A serine in a surface loop of the target, flanked by a phenylalanine and a leucine, offers its backbone to the starting nanobody for hydrogen bonding. The target is a PPM-type phosphatase domain-containing protein from the Patescibacteria group. All structures and binding outcomes here are computed predictions, and nothing has been measured.

Target sequence: MIKTEEILIKAPRNKNTICDIFLYEPGNIEETSLGSLYMVAEITSDEDSLHIINLLSSIIKREYYSLPHRGPIESLEAGLKKANQTLSEIASQGNLNWLGKIHFICAAINKEKDLFLTQTGSAQAWLCREGQMVNITKKMVPPAAKPHPAKTFQSVVSGTIGPTDKIIFGTPAIFEFFSLPGLKQIFSLPKTTMIADQINKILREEKKLPTLGALLRYNVKMCKKFNILLEKQKREHWLSLLFFYTLKTICYKPI

Starting nanobody: QVQLVESGGGSVQAGGSLRLSCAASGQTVFIDAMGWFRQAPGKEREGVAALNWIRGKTYYADSVKGRFTVSLDNAKNTVYLQMNSLKPEDTALYYCAAVDKTPKDYLDPKEYDYWGQGTQVTVSA

The two are predicted to dock like this:
Amino acid sequence: MIKTEEILIKAPRNKNTICDIFLYEPGNIEETSLGSLYMVAEITSDEDSLHIINLLSSIIKREYYSLPHRGPIESLEAGLKKANQTLSEIASQGNLNWLGKIHFICAAINKEKDLFLTQTGSAQAWLCREGQMVNITKKMVPPAAKPHPAKTFQSVVSGTIGPTDKIIFGTPAIFEFFSLPGLKQIFSLPKTTMIADQINKILREEKKLPTLGALLRYNVKMCKKFNILLEKQKREHWLSLLFFYTLKTICYKPI
Amino acid sequence: QVQLVESGGGSVQAGGSLRLSCAASGQTVFIDAMGWFRQAPGKEREGVAALNWIRGKTYYADSVKGRFTVSLDNAKNTVYLQMNSLKPEDTALYYCAAVDKTPKDYLDPKEYDYWGQGTQVTVSA
């Protein structure tokens, strides 16, 4: 069973910062092969530009699901191209206040557990696999490049998610708040439900949190009685899949 | 229970460098902070450098600021103390310590519950 946990802090003193999380599911049977969309976004700008992350999420979602027989990577690329065009149009009308101030991560995950992911700004995605933390967005952050109004989303990474994989998508502030060893310790907790509870506990103890957003995605173990019968079948399948899963299954593709 | 094992101690001339390591194993407790402490003969144990394990923030005694650096190695579950520009006054038995709650003072030995055996650092004139 797949579970997601949302972490969203809206700090009153960060009045010029908006952060939000967007989850979209297939709307009909034809869209089922496209799977779900997972988005975490943040913008710090003037009041007139704060709506941009909501606009981008709607544009990407609409285009992603518009042609259900189109594959997930092509559908994501189409959504990102429309997002880039919309931002370029806003810039041509004289509004550049958003430029370089968007932190946005968007992932599509289909029923076959294929992952297609893009990011802009300093938003990150980390995968925990067999006790190892991997930054799956590492190669997507270009070195010190100047922001360009037509090139907000520039690349897609793809890969395959294993049955024990745990993923965190987040805005910059959550990865500044938690150290990598801290996240690794949290993700190593014996029960996956404890991971979200521990993160929330640590955040509640902090008096001066910034605005931040994160989305956790992981598998939940099945119940004990039902687990006995399915576990025999799934263990044989999962053992086969585990032999094929590597860190090198994550692929980078420029848009 | 967590077990802490220090390594990297030894003898060095003044102005030299050493890197201490602290490996944590048997982690059945959730670690909030780790620190380096030292005790010279006839003196009380004192805080040298510490970090918040969860947040990654670092803390240093005034006597070592700019010379010592504490860091984490996520892959090895290890904390390091890089000691540069060593002085004879840095000669001591160096201990690694950990605690499963947020310290009020990260450099106070009384805040820490789990301790290593120590590693000797000797700095000759």

Numbering is sequential along each chain, with no antibody scheme applied. The serine is target Ser179, held by Trp53 and Ile54 of the binder's CDR2. In CDR1, Phe30 lies against target Gln185, Ile186 and Gln198. Each mutant is built on, and compared with, the working design, meaning the best so far.

## Mutant 1

The CDR2 change p.Arg55Leu ranks about the same as the start. Arginine hydrogen-bonds to the backbone of target Phe177 and forms a salt bridge with Glu206. Leucine gives up both but rests against Phe177, Phe178, Ile202 and Glu206, while binder Lys57 takes over the salt bridge. These gains may offset the losses. Arg55 stays.

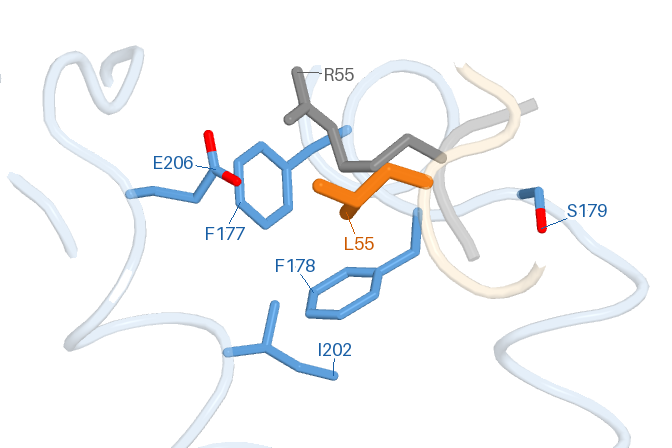
Close-up of p.Arg55Leu near target Phe177, Phe178, Ile202 and Glu206, with the old side chain gray, the new one orange and target residues blue. Only one of the repeated predictions is pictured each time, with dashes for its possible hydrogen bonds; the text goes by what most predictions agree on, which may be fewer bonds.

## Mutant 2

Next door, p.Gly56His leaves the score essentially level. Glycine only grazes target Ser179, whereas histidine meets Glu176 and Ser179 and hydrogen-bonds to the backbones of Phe177 and Phe178. Binder Arg55 loses its own bond to Phe177, so the gain may be partly an exchange. Gly56 stays.

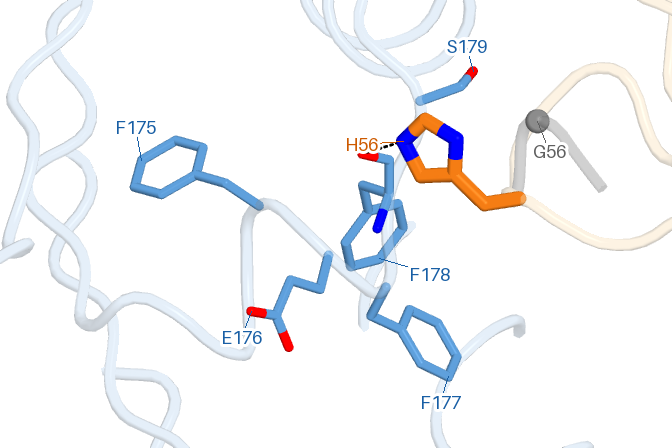
The p.Gly56His change beside target Glu176, Phe177, Phe178 and Ser179.

## Mutant 3

In CDR1, p.Phe30Asn ranks far worse. Phenylalanine covers target Ile186 and the flanking Gln185 and Gln198; with asparagine, no reliable binding arrangement is predicted. A small polar amide is probably a poor cover for this partly hydrophobic helical surface. Phe30 is retained.

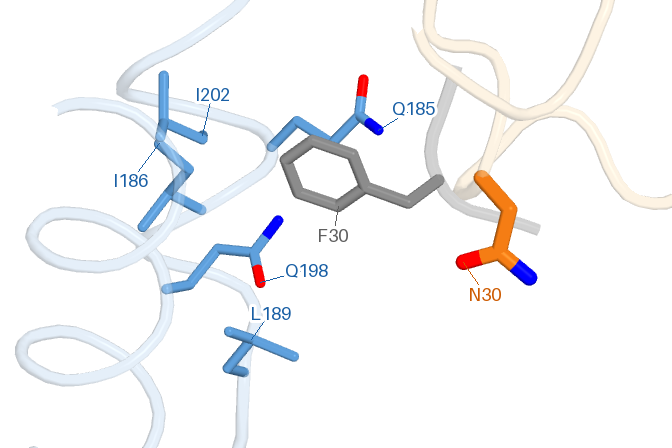
The p.Phe30Asn change with target Gln185, Ile186, Leu189 and Gln198.

## Mutant 4

Also in CDR1, p.Asp32Tyr is superior by the score. Aspartate has no lasting contact, while tyrosine reaches target Ile202 and hydrogen-bonds to Gln198. Its ring plausibly shields the exposed hydrophobic side chain. Binder Thr102 also gains a hydrogen bond to target Glu205. This mutant becomes the working design.

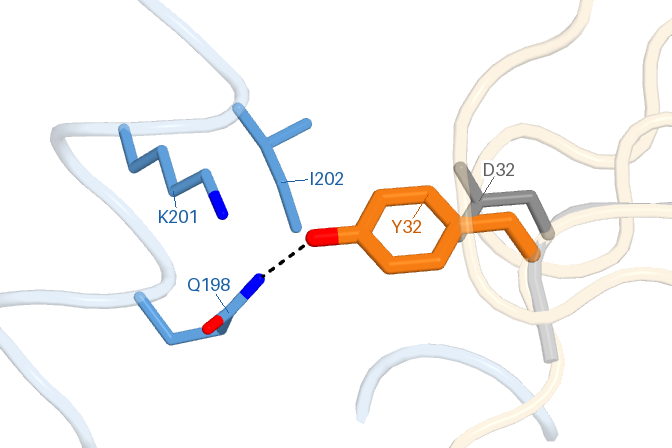
The p.Asp32Tyr change facing target Gln198, Lys201 and Ile202.

## Mutant 5

With p.Ile54Val in CDR2, the ranking hardly moves. Valine keeps the contacts with target Phe178 and Ile202 and the backbone bonds to Ser179, though binder Phe30 loses touch with target Leu189. The shorter branched side chain appears sufficient. Ile54 stays.

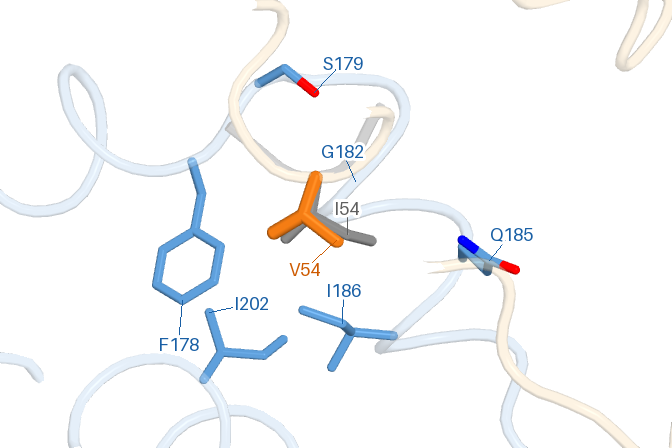
The p.Ile54Val change among target Phe178, Ser179, Ile186 and Ile202.

## Mutant 6

The CDR1 pair p.Phe30Tyr/p.Ile31Thr is greatly inferior by the score. Beforehand, Phe30 sits against target Gln185, Ile186, Leu189 and Gln198, and the Ile31 backbone bonds to Gln185. Afterwards, the complex cannot be modelled with confidence. Both changes add a hydroxyl, which could be costly to bury, but neither can be blamed separately. Both are dropped.

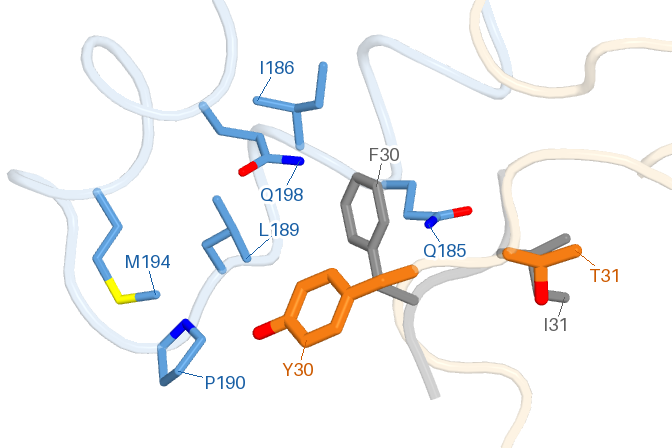
The p.Phe30Tyr/p.Ile31Thr changes near target Gln185, Ile186, Leu189 and Gln198.

## Mutant 7

Spanning CDR2 and CDR3, p.Gly56Leu/p.Thr102Asn ranks better. Leu56 settles against target Ser179 and Pro181, where glycine offered almost nothing. Asn102 only brushes Glu205, losing threonine's hydrogen bond. Binder Trp53 shifts from Pro181 to Gln185, and Phe30 leaves Leu189. Leucine's nonpolar contact with the proline ring is a plausible benefit, although the pair does not isolate it. Both changes enter the working design.

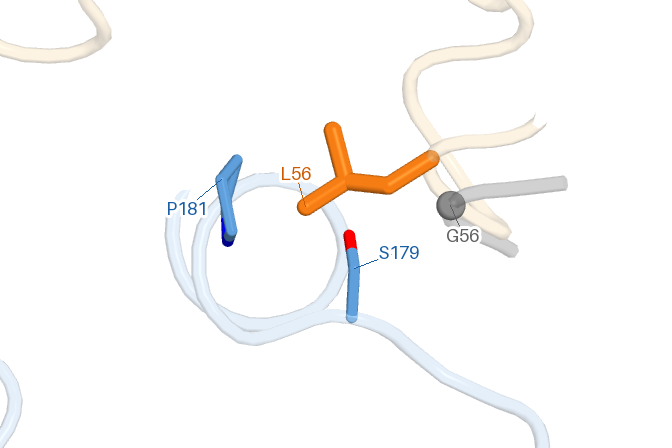
The p.Gly56Leu change beside target Ser179 and Pro181.

## Mutant 8

At the same CDR2 position, p.Leu56Phe ranks worse. Both side chains touch target Ser179 and Pro181, so the contacts do not explain the drop. A rigid ring may simply fit less well. Leu56 stays.

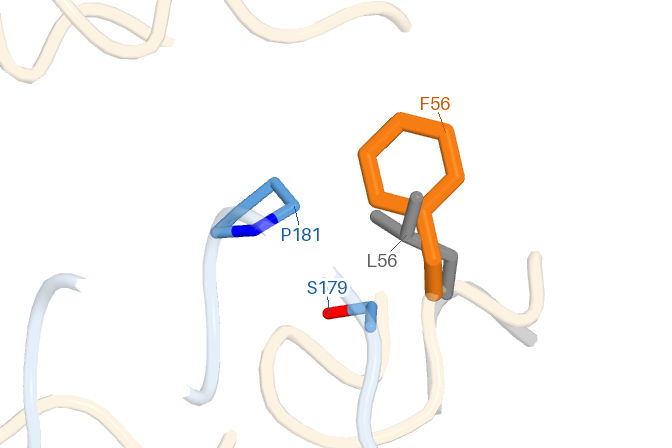
The p.Leu56Phe change against target Ser179 and Pro181.

## Mutant 9

The score is largely indifferent to p.Val29Pro in CDR1. Valine and proline alike only skim target Gln185, suggesting a peripheral position that tolerates a more constrained backbone. Val29 stays.

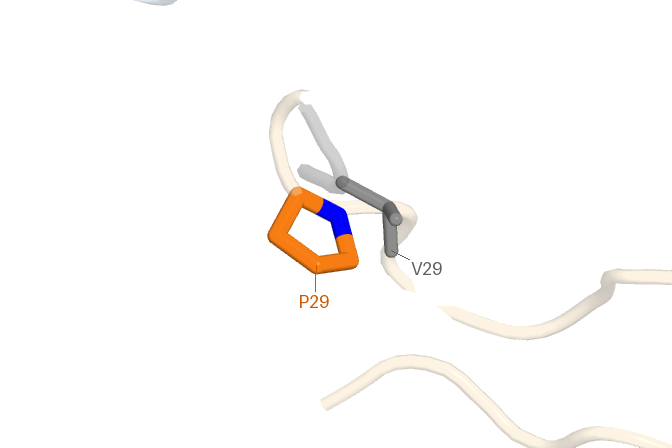
The p.Val29Pro change, with no target residue near enough to draw.

## Mutant 10

Combining CDR1 and CDR3 changes, p.Phe30Met/p.Asn102Gly is inferior by the score. Methionine keeps target Gln198 and reaches Ile202 but abandons Gln185 and Ile186. Position 102 remains marginal to Glu205, and binder Gln27 gains a hydrogen bond to Gln185. Uncovering Ile186 could be the cost, as could a looser CDR3 with glycine. Neither change is kept.

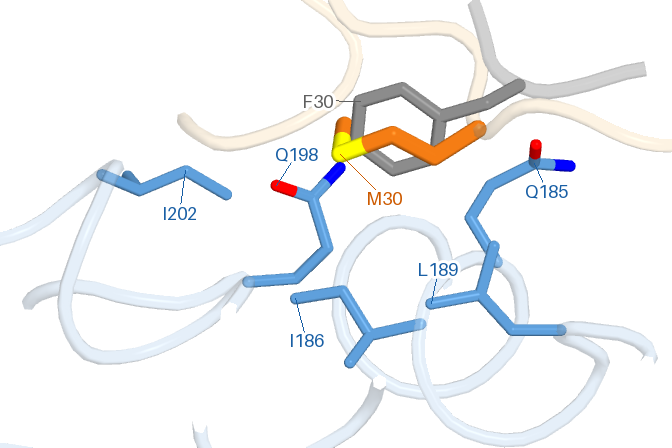
The p.Phe30Met change with target Gln185, Ile186, Gln198 and Ile202.

## Mutant 11

Back in CDR2, p.Arg55Phe ranks far worse. Phenylalanine touches target Phe177 and Ile202 but loses the backbone hydrogen bond and the Glu206 salt bridge. Leucine lost those too without penalty, in an earlier design where binder Lys57 stepped in. No such replacement appears here, and the bulky ring may also fit poorly. Arg55 stays.

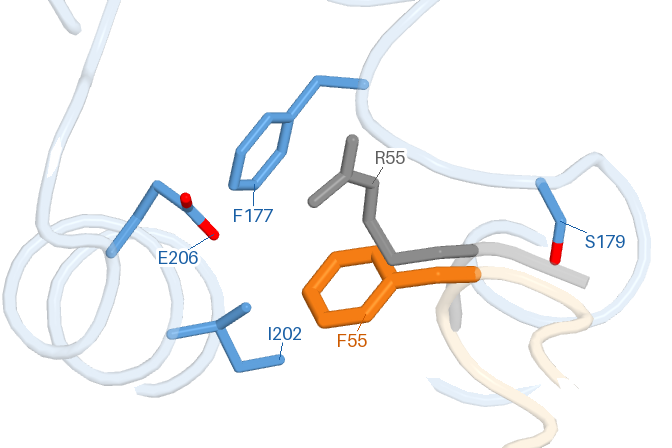
The p.Arg55Phe change near target Phe177, Ile202 and Glu206.

## Mutant 12

In CDR1, p.Tyr32Ser is much inferior by the score. Tyrosine, no longer bonded to target Gln198 in the working design, still covers Ile202. Serine makes no persistent contact, and binder Trp53 regaining target Pro181 does not compensate. Since aspartate also falls short, the ring's reach and nonpolar surface probably matter. Tyr32 is retained.

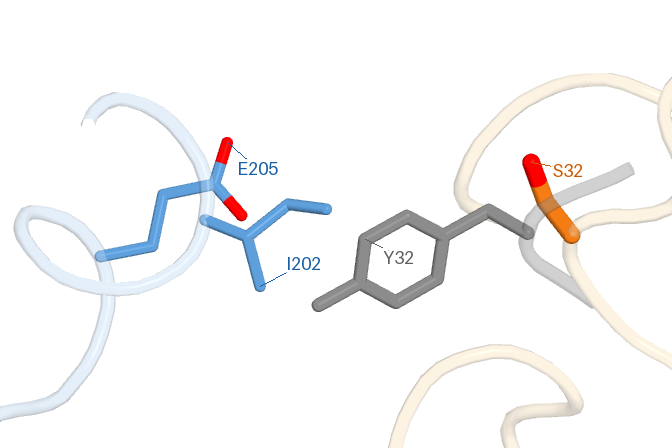
The p.Tyr32Ser change opposite target Ile202 and Glu205.

## Mutant 13

The CDR1 and CDR3 pair p.Phe30Ile/p.Leu107Phe ranks better. Isoleucine preserves the contacts with target Gln185, Ile186 and Gln198 and adds Leu189, a natural partner for a branched hydrocarbon. Neither residue at 107 holds a target contact. Binder Gln27 bonds to Gln185 and Trp53 returns to Pro181, while Arg55 loses its salt bridge. Ile30 may fit the patch better, but an indirect effect of Phe107 cannot be excluded. Both are carried forward.

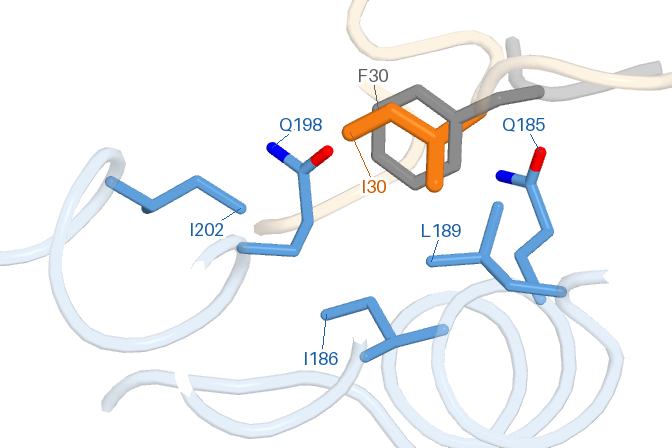
The p.Phe30Ile change among target Gln185, Ile186, Leu189 and Gln198.

## Mutant 14

In CDR2, p.Arg55Lys ranks on a par with the working design. Lysine still lies against target Phe177, giving up the bond to its backbone while restoring the Glu206 salt bridge. One polar interaction apparently substitutes for the other. Arg55 stays.

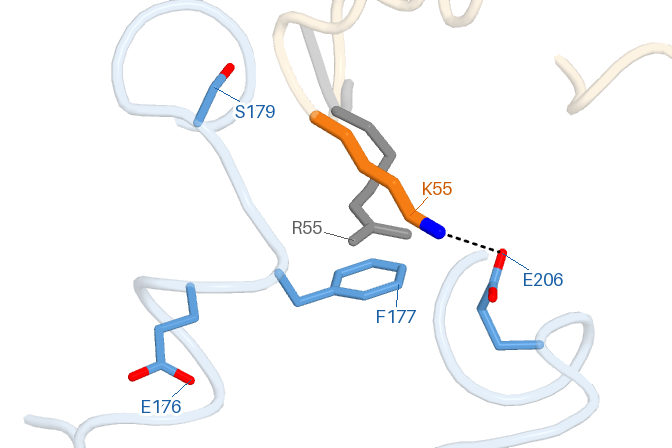
The p.Arg55Lys change near target Phe177 and Glu206.

## Mutant 15

The CDR2 pair p.Ile54Trp/p.Leu56Thr ranks far worse. In the working design, Ile54 nestles against target Phe178 and Ile202 with its backbone bonded to Ser179, and Leu56 covers Pro181. The mutant yields no dependable placement on the target. Tryptophan may crowd a space suited to isoleucine or valine, and threonine offers less nonpolar surface, but their effects are not separated. Both are dropped.

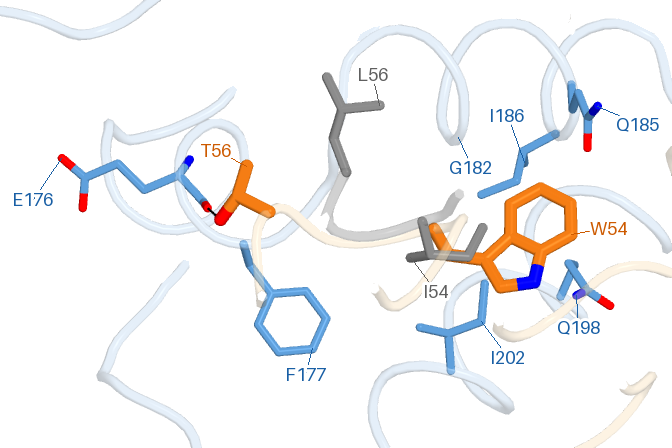
The p.Ile54Trp/p.Leu56Thr changes near target Phe177, Gln185, Ile186 and Ile202.

## The resulting design

The best design is mutant 13, carrying p.Phe30Ile/p.Asp32Tyr/p.Gly56Leu/p.Thr102Asn/p.Leu107Phe. It ranks far better than the start, and its interface is predicted with confidence.

Final nanobody: QVQLVESGGGSVQAGGSLRLSCAASGQTVIIYAMGWFRQAPGKEREGVAALNWIRLKTYYADSVKGRFTVSLDNAKNTVYLQMNSLKPEDTALYYCAAVDKNPKDYFDPKEYDYWGQGTQVTVSA

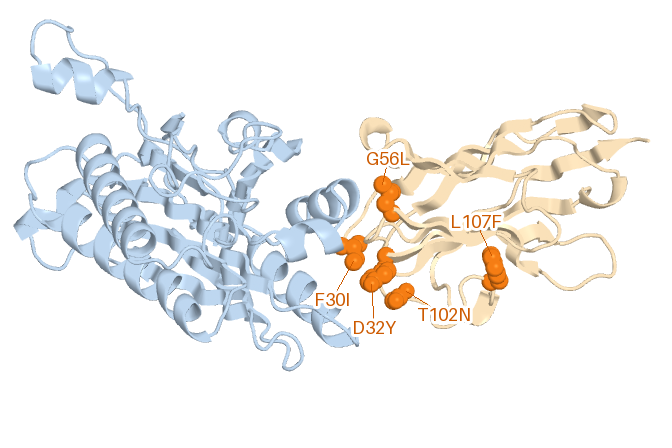
The whole final complex, with the target pale blue, the binder pale orange and side chains that differ from the start as orange spheres.

## What this target wants

The predictions favor nonpolar CDR1 and CDR2 side chains around a set of backbone hydrogen bonds. These join binder Trp53 and Ile54 to target Ser179, Ile31 to Gln185, and framework Asn74 to Lys184.

On the binder, position 30 does well with isoleucine or phenylalanine over target Ile186 and its neighbors. Position 32 favors tyrosine against Ile202, and 54 suits isoleucine or valine beside Phe178. Position 56 prefers leucine to phenylalanine on Pro181, which binder Trp53, Leu72 and Asn74 also touch. Position 55 accepts arginine, lysine or leucine beside target Phe177.

The predictions argue against asparagine at 30, small polar residues at 32 and phenylalanine at 55. Tyrosine or methionine at 30 and tryptophan at 54 are also suspect, though each appears only alongside a second change.